# Fitting an antibody to a mixed surface on Vps25

How can an antibody cover a hydrophobic patch without stranding the charges around it? This site on vacuolar protein-sorting-associated protein 25 (Vps25) from *Dictyostelium discoideum* mixes prolines, aromatic rings and a methionine with lysines and acidic side chains, which are costly to bury without partners.

The target sequence: MSNQVFQFPPYYHKEPFFTIQPILNTRKKQFQMWQDLILQYCRYYKIYELDINESIKSNSVLFNNEKINRKLSREALKSIIDDIIENGFAEWVDKEKEKEKEKDKDNNNNNRVLIMWRKPDEWASLIYKWVADCGLLNTVLTVWEIQNGDDSKKQEFHQLNTTILMKSLKVLEKQSKCQTFSQDENVGVKFFSI

The starting antibody Fv: VH: QVQLQESGPGLVKPSETLSLTCTVSGGSISYYYWTWIRQPPGKGLEWIGYIYYSGETDYNPSLKSRATISVDTSKNQFSLKLSSVTAADTAVYYCARDTYTYNPSGWDDAFDIWGQGTLVTVSS VL: AIQMTQSPSSLSASVGDRVTITCRASQGIRNYLGWYQQKPGKAPKLLIYAASSLQSGVPSRFAGRGSGTDFTLTISSLQPEDFATYYCLQDYNYPWTFGQGTKVEIK

The two are predicted to dock like this:
Amino acid sequence: MSNQVFQFPPYYHKEPFFTIQPILNTRKKQFQMWQDLILQYCRYYKIYELDINESIKSNSVLFNNEKINRKLSREALKSIIDDIIENGFAEWVDKEKEKEKEKDKDNNNNNRVLIMWRKPDEWASLIYKWVADCGLLNTVLTVWEIQNGDDSKKQEFHQLNTTILMKSLKVLEKQSKCQTFSQDENVGVKFFSI
Amino acid sequence: QVQLQESGPGLVKPSETLSLTCTVSGGSISYYYWTWIRQPPGKGLEWIGYIYYSGETDYNPSLKSRATISVDTSKNQFSLKLSSVTAADTAVYYCARDTYTYNPSGWDDAFDIWGQGTLVTVSS
Amino acid sequence: AIQMTQSPSSLSASVGDRVTITCRASQGIRNYLGWYQQKPGKAPKLLIYAASSLQSGVPSRFAGRGSGTDFTLTISSLQPEDFATYYCLQDYNYPWTFGQGTKVEIK
């Protein structure tokens, strides 16, 4: 099972799939298929971030079908990513750099994208259930222990992307189910019962 | 190889909800668009709407307020509910698979596999 | 919505005849047009997609032509099994719409 490769859907082998469709209703279906494909592929390989420039430069198999000699253009890929972001399944990582480089307001620097093939509220539920099942309510855990600790090794959130994990903890904080704290360069989390 | 079969009540009372299920066999429901089409007796065909296997839908505007299409991937099935039916909703209901065919101008949607159809009569 | 008008509504023809059915769209639809055959009590069967492309397993006596607003389906030599009603379908814009049908009767 760990040596299996991702099985591409039938539409991946259709040449028009790699060209932005001119008819709006057809394009909507095409973009929905691309969203599904990107999310399933990233889930299969546990990919939480995509680098658009690197994906194009490296001829990533996700966006380049060599058997039919077709690949997405950078413009097409960016359009598809923008749609995924609008639907709430992705977001630009480089937003935080905007504070440090106010002089460069060009959106052409948007390149790294966070892929949320499972949304933060779903991750939050898994983490809270695990904490409760392990009898860890009302104790302090570090974010590192949740992510990388021996006790979480069999959990789906083991080695979860740090940005997604923090978003998931914010969901729980809004529900009054946890509170985060800064500890030197680490983040601690206390989970509450009820 | 892939086969579709509609199932559900053949008689529905006015103002009630028509409910049909299409079962996909000999293949997977995954990665396809699935469609409902109806045909009143002695009349032409009317597109009702579609569902992508992941849940996204769209409907004929004439039916959008009353129609709901849903999918259950664990059962390899998708379904139609049509509320507040009248005699005008009496028809043979078909489910169909949308295939993606090459078109020099782009993507072409065609219904390559159909269910046998089921007659639903709306009568007091 | 895009209106699809077929003509004639019905026709009678003999085995071996050349039969032509027309379909007109109320606006340009490029080549986003399919042709379907329906026999009594049966589901429609795809014949032609993209205006002129023959579906796998469909006899070569069926041919589709046209683009824009005017389309034809031609049966070059009518066979007894071609007795059916024929529908065009536009897939250019939602809602997808069918023509009203053309019934072909064998004398």

H: and L: mark the antibody's heavy and light chains, and unprefixed residues belong to the target. Numbering is sequential along each chain. All structures and outcomes came from computation, with nothing measured experimentally. Each variant was built on and compared with the working design, the best up to that point.

## 1. H:Y52T/H:E56H/H:W107Y/L:R30M

H:Tyr52 hydrogen-bonded to Tyr11 and Asp36, H:Glu56 rested on Gln32, and H:Trp107 lay across Gln21, Thr26, Gln30 and Met33. L:Arg30 grazed Pro22 and Ile23.

Predicted binding was far weaker with these mutations, and the complex could not be modelled reliably. Shrinking two well-connected aromatics probably hurt, though no mutation was isolated.

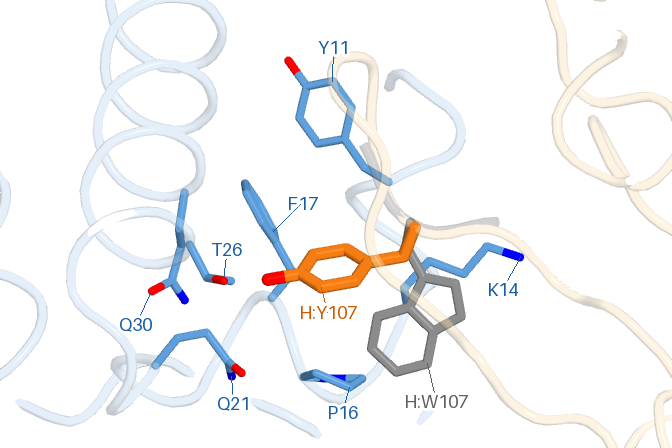
H:W107Y near Phe17, Gln21 and Gln30, with the old binder overlaid on the new pose (old side chain gray, new orange, target residues blue). Only one of the repeated predictions is pictured each time, with dashes for its possible hydrogen bonds; the description keeps to bonds found in a majority of the models.

## 2. H:Y33K/H:D98W/H:W107T

H:Tyr33 contacted Lys29 and Met33, H:Asp98 formed a salt bridge with Lys29, and H:Trp107 reached from Gln21 to Met33.

Predicted affinity fell sharply, leaving no trustworthy pose. Removing an acid and adding a lysine beside Lys29 may have created repulsion, compounded by the loss of the H:Trp107 ring.

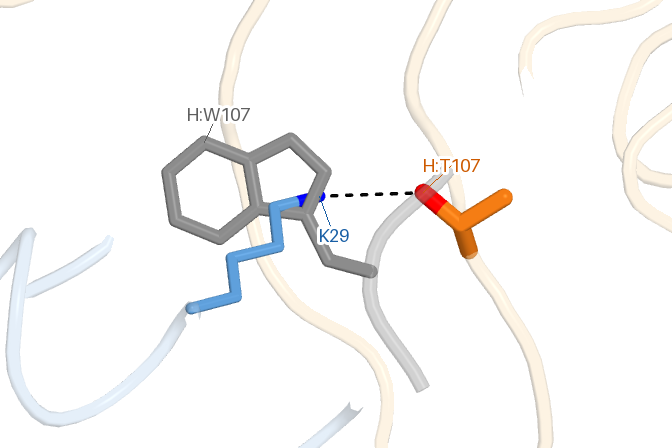
H:W107T, with the old binder overlaid on the new pose and target Lys29 drawn.

## 3. H:N103D/H:P104S

H:Asn103 only brushed Pro16, and H:Pro104 had no lasting contact with the target.

Predicted binding was essentially unchanged, so the starting design stayed. Neither new residue engaged Vps25, which probably explains the tolerance, although L:Arg30 settled against Ile23.

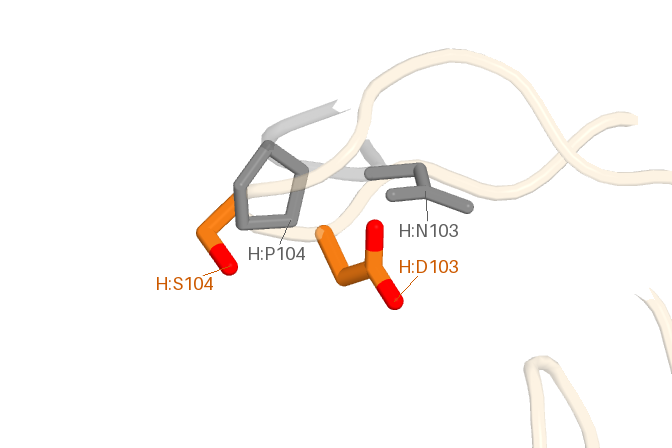
H:N103D/H:P104S, with no target residue close enough to draw.

## 4. H:Y31W/H:T101Y/H:Y102T/H:N103D/H:P104S

H:Tyr31 sat against Pro9, Pro10 and Tyr11, and H:Tyr102 against Pro16. The other three residues had little or no contact.

This variant was far superior by the score and became the working design. H:Trp31 kept the tyrosine's partners and also reached Phe6, Asp36, Leu37 and Gln40. H:Thr102 still touched Pro16, while the other new residues made no steady contact. The larger indole, covering more nonpolar surface, is the likeliest contributor, but it was not tested alone.

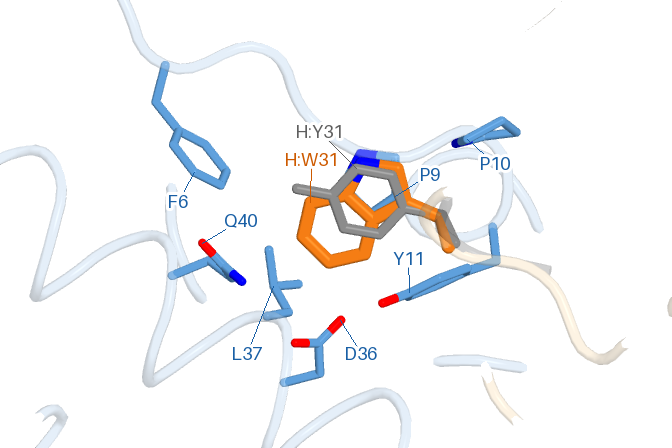
H:Y31W among Phe6, Pro9, Pro10, Tyr11, Asp36, Leu37 and Gln40.

## 5. H:T99E

H:Thr99 had no steady partner on the target.

Glutamate left predicted affinity about level and was not kept. It formed a salt bridge with Lys14, and H:Tyr100 gained hydrogen bonds to Lys14 and Phe17, but H:Tyr50 lost contact with Lys29. The new bonds may only have repaid the cost of displacing water.

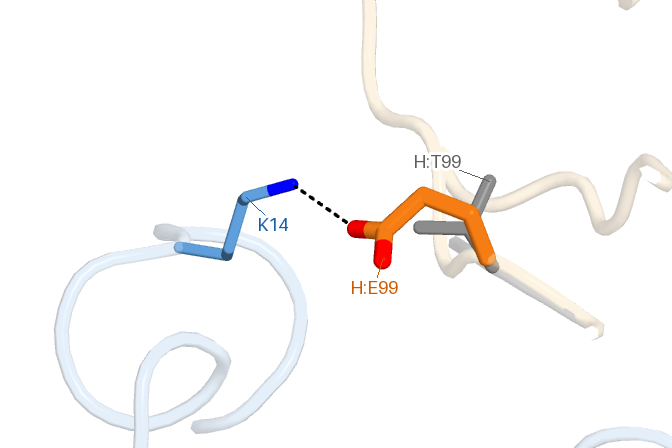
H:T99E beside target Lys14.

## 6. H:W31Y/H:S54Y

H:Trp31 spanned the patch from Phe6 to Gln40, while H:Ser54 skimmed Gln32 and Asp36.

The pair was predicted to diminish binding greatly. H:Tyr31 retained only Pro9, Tyr11 and Asp36. H:Tyr54 leaned on Asp36, and Lys29 lost its backbone hydrogen bond with H:Tyr33 and its contact with H:Tyr50. The smaller ring at H:31 probably contributed, and H:Tyr54 may have carried its own cost.

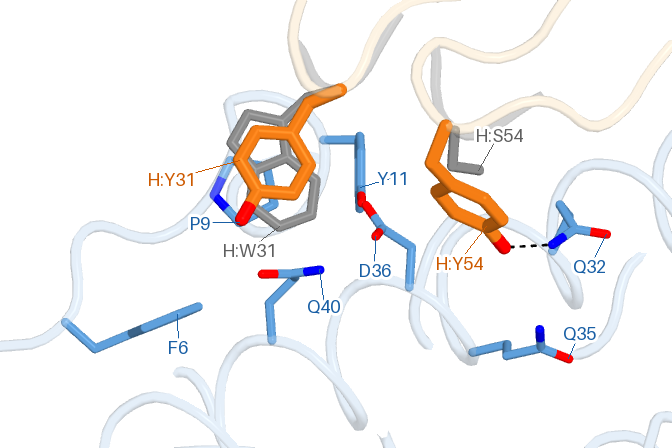
H:W31Y/H:S54Y with Phe6, Pro9, Tyr11, Gln32 and Asp36.

## 7. H:W31Y/H:T99E/H:T102E

H:Trp31 covered its broad patch, H:Thr99 lacked a steady partner, and H:Thr102 touched Pro16.

The variant was inferior by the score. H:Glu99 paired with Lys14, and H:Glu102 touched Lys14 and Pro16 and hydrogen-bonded to the backbone of Glu15. H:Tyr31, however, reached only Pro9, Pro10 and Tyr11. Both variants that restored this tyrosine lost ground, suggesting that the indole's coverage was hard to replace.

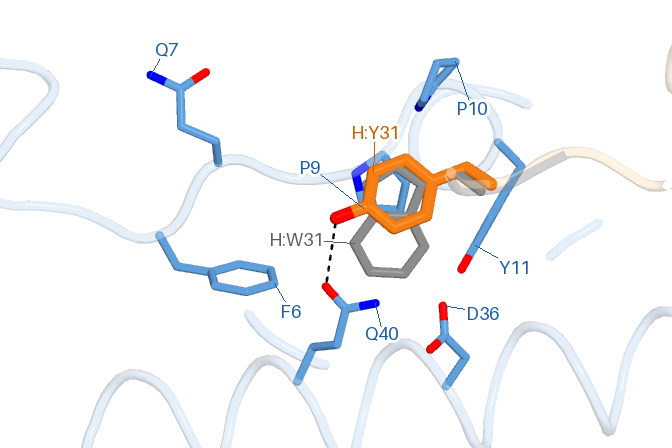
H:W31Y with Phe6, Pro9, Pro10, Tyr11, Asp36 and Gln40.

## 8. H:D98E/H:Y100I/H:S105H

H:Asp98 was paired with Lys29, H:Tyr100 rested on Met33, and H:Ser105 made no regular contact.

Predicted affinity rose, and all three mutations were carried forward. H:Glu98 preserved the salt bridge, while H:His105 found no partner. H:Ile100 kept Met33 and added Lys14, both through packing and through a backbone hydrogen bond. A compact, branched side chain may have let the loop sit more snugly.

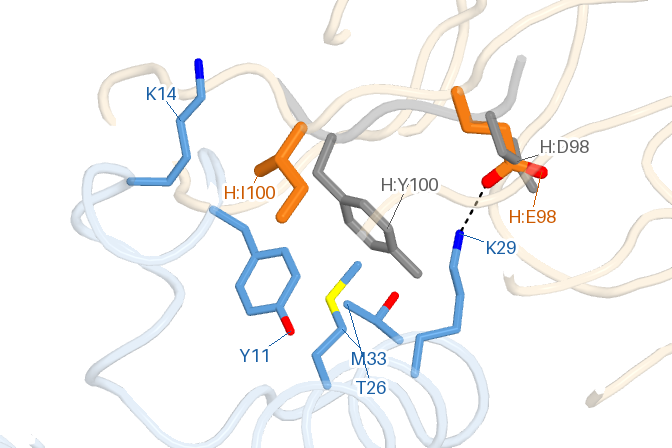
H:D98E/H:Y100I with Tyr11, Lys14, Thr26, Lys29 and Met33.

## 9. H:I100Y

This single reversal replaced H:Ile100, which contacted Lys14 and Met33.

With tyrosine back, predicted binding was weaker. The residue touched only Met33, and contacts gained elsewhere around Lys29 did not compensate. This isolated a preference for isoleucine in this background, plausibly because its shape fits better beside Lys14.

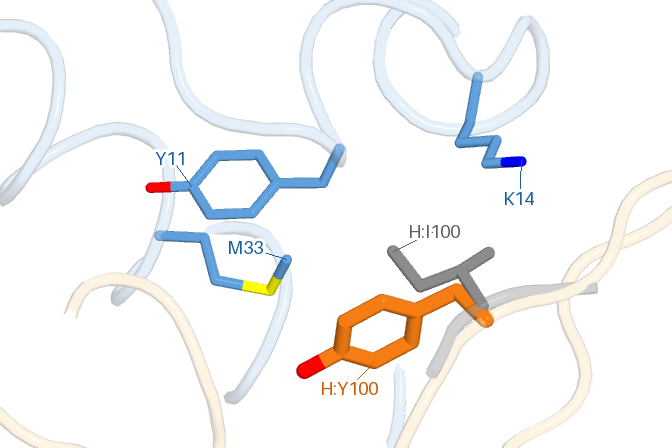
H:I100Y with Tyr11, Lys14 and Met33.

## 10. H:E98Y

H:Glu98 held a salt bridge with Lys29.

Tyrosine was predicted to diminish binding, so glutamate stayed. The ring lay against Lys29 but could not balance its charge, and H:Ile100 lost its backbone hydrogen bond to Lys14. Since aspartate and glutamate both formed the bridge, negative charge appears to be what suits this position.

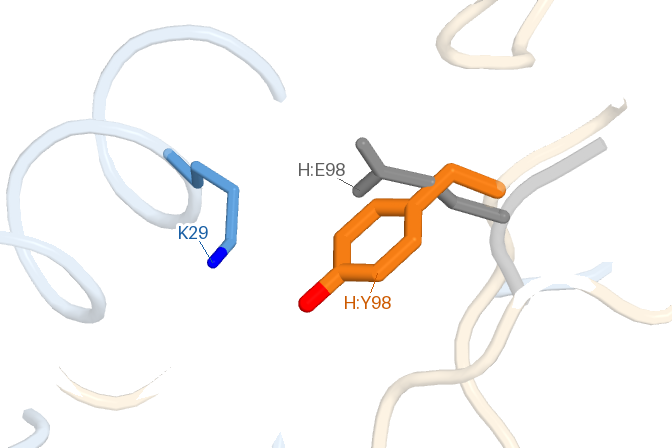
H:E98Y beside target Lys29.

## 11. H:S54K

In the working design, H:Ser54 made only glancing contact with Gln32.

The variant was comparable by the score and was set aside. H:Lys54 lay against Asp36 without forming a salt bridge. H:Tyr53 gained a hydrogen bond to Gln40 while H:Tyr52 lost contact with Met33, so gains and losses may have cancelled.

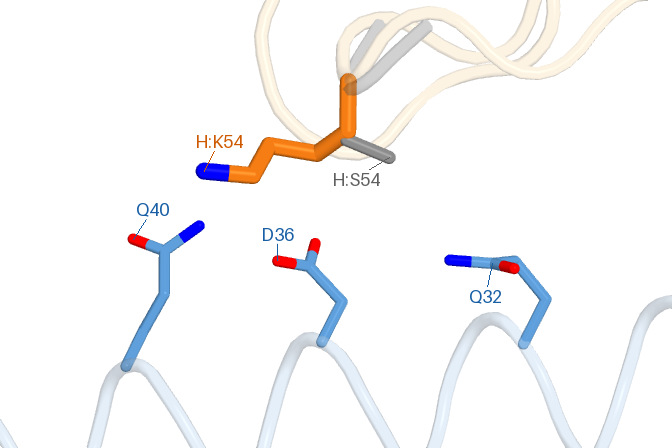
H:S54K with Gln32, Asp36 and Gln40.

## 12. H:S54K/H:T102K/H:D103N

H:Ser54 grazed Gln32, H:Thr102 touched Lys14 and Pro16, and H:Asp103 had no steady partner.

Predicted binding was stronger, making this the working design. H:Lys54 again met Asp36, and H:Asn103 stayed unengaged. H:Lys102 kept Pro16 and formed a salt bridge with Glu15, despite the like charge of nearby Arg70. Because H:S54K alone had changed little, that bridge is the most plausible explanation, though the mutations may have acted together.

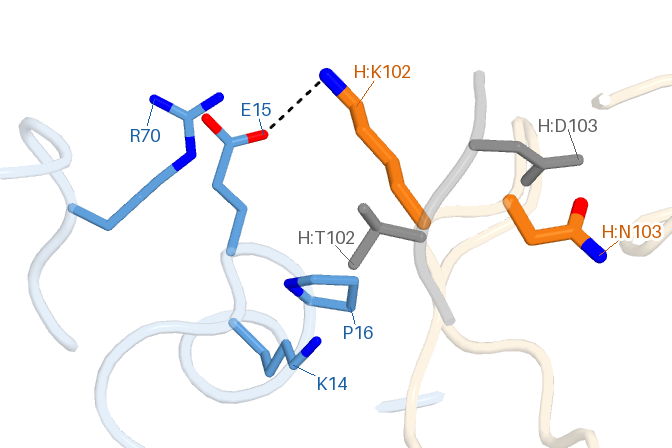
H:T102K/H:D103N with Lys14, Glu15, Pro16 and Arg70.

## 13. H:Y32L

The ring of H:Tyr32 rested on Pro10.

Predicted affinity hardly moved, and tyrosine was retained. Leucine scarcely reached Pro10, and H:Tyr52 lost its hydrogen bond to Tyr11, suggesting that neither contact contributed much.

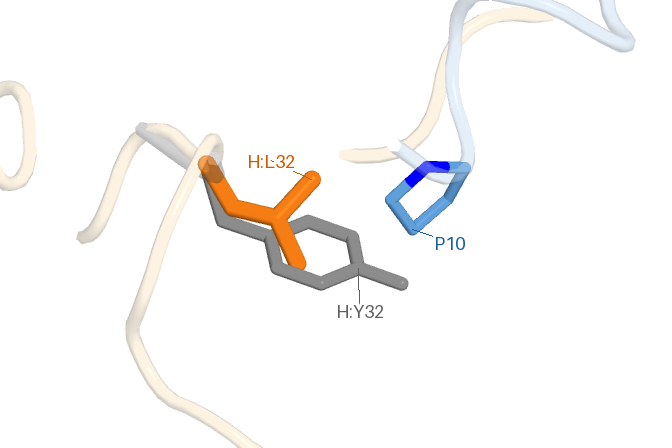
H:Y32L beside target Pro10.

## 14. H:W107T/L:N93L

H:Trp107 contacted Pro16, Phe17, Gln21, Thr26, Gln30 and Met33, while L:Asn93 hydrogen-bonded to Asn25.

By the score, the result was far inferior, and it was discarded. H:Thr107 hydrogen-bonded to Gln21 but otherwise reached only Pro16, and L:Leu93 merely brushed Asn25. H:Ile100 lost Lys14, and the salt bridge between H:Asp109 and Lys29 disappeared. Removing the indole probably unsettled the loop, although the light-chain mutation may share the blame.

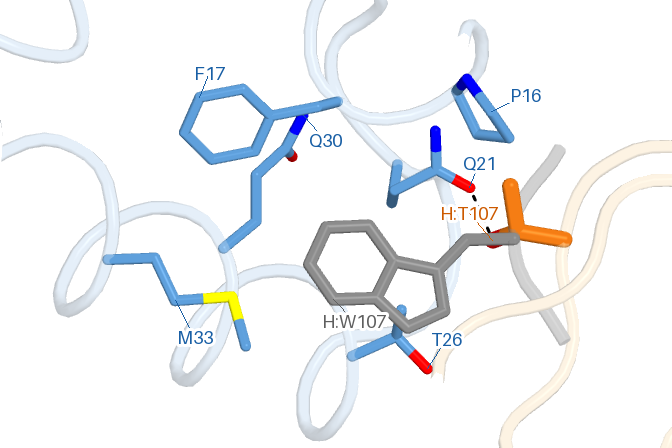
H:W107T with Pro16, Phe17, Gln21, Thr26, Gln30 and Met33.

## What Vps25 wants from a binder

The best design was variant 12, with a confidently modelled interface and far stronger predicted binding than the start. It carried H:Y31W/H:S54K/H:D98E/H:Y100I/H:T101Y/H:Y102K/H:P104S/H:S105H.

Its sequence: VH: QVQLQESGPGLVKPSETLSLTCTVSGGSISWYYWTWIRQPPGKGLEWIGYIYYKGETDYNPSLKSRATISVDTSKNQFSLKLSSVTAADTAVYYCARETIYKNSHGWDDAFDIWGQGTLVTVSS VL: AIQMTQSPSSLSASVGDRVTITCRASQGIRNYLGWYQQKPGKAPKLLIYAASSLQSGVPSRFAGRGSGTDFTLTISSLQPEDFATYYCLQDYNYPWTFGQGTKVEIK

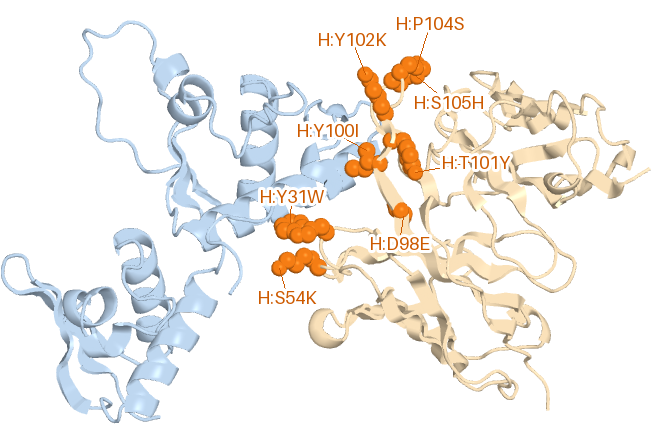
The final complex, with Vps25 pale blue, the antibody pale orange and side chains that differ from the start as orange spheres.

The predictions favor two broad tryptophan contacts: H:31 over the patch around Phe6, Pro9 and Leu37, and H:107 across Pro16, Phe17 and Met33. Neither was varied alone, but every variant that removed one fared worse. At H:100, between Lys14 and Met33, they prefer isoleucine to tyrosine.

Around these, they favor matched charges, with an acid at H:98 joining H:Asp109 at Lys29, and probably a lysine at H:102 for Glu15. The best design also kept H:Tyr33 against Lys29 and Met33, H:Tyr52 and H:Tyr53 bonded to Asp36, and L:Asn93 bonded to Asn25. H:32, H:54, H:99, H:103 and H:104 each tolerated a substitution.

The predictions argue against shrinking the tryptophans, taking an acidic partner from Lys29, or counting on extra polar contacts to make up for lost packing.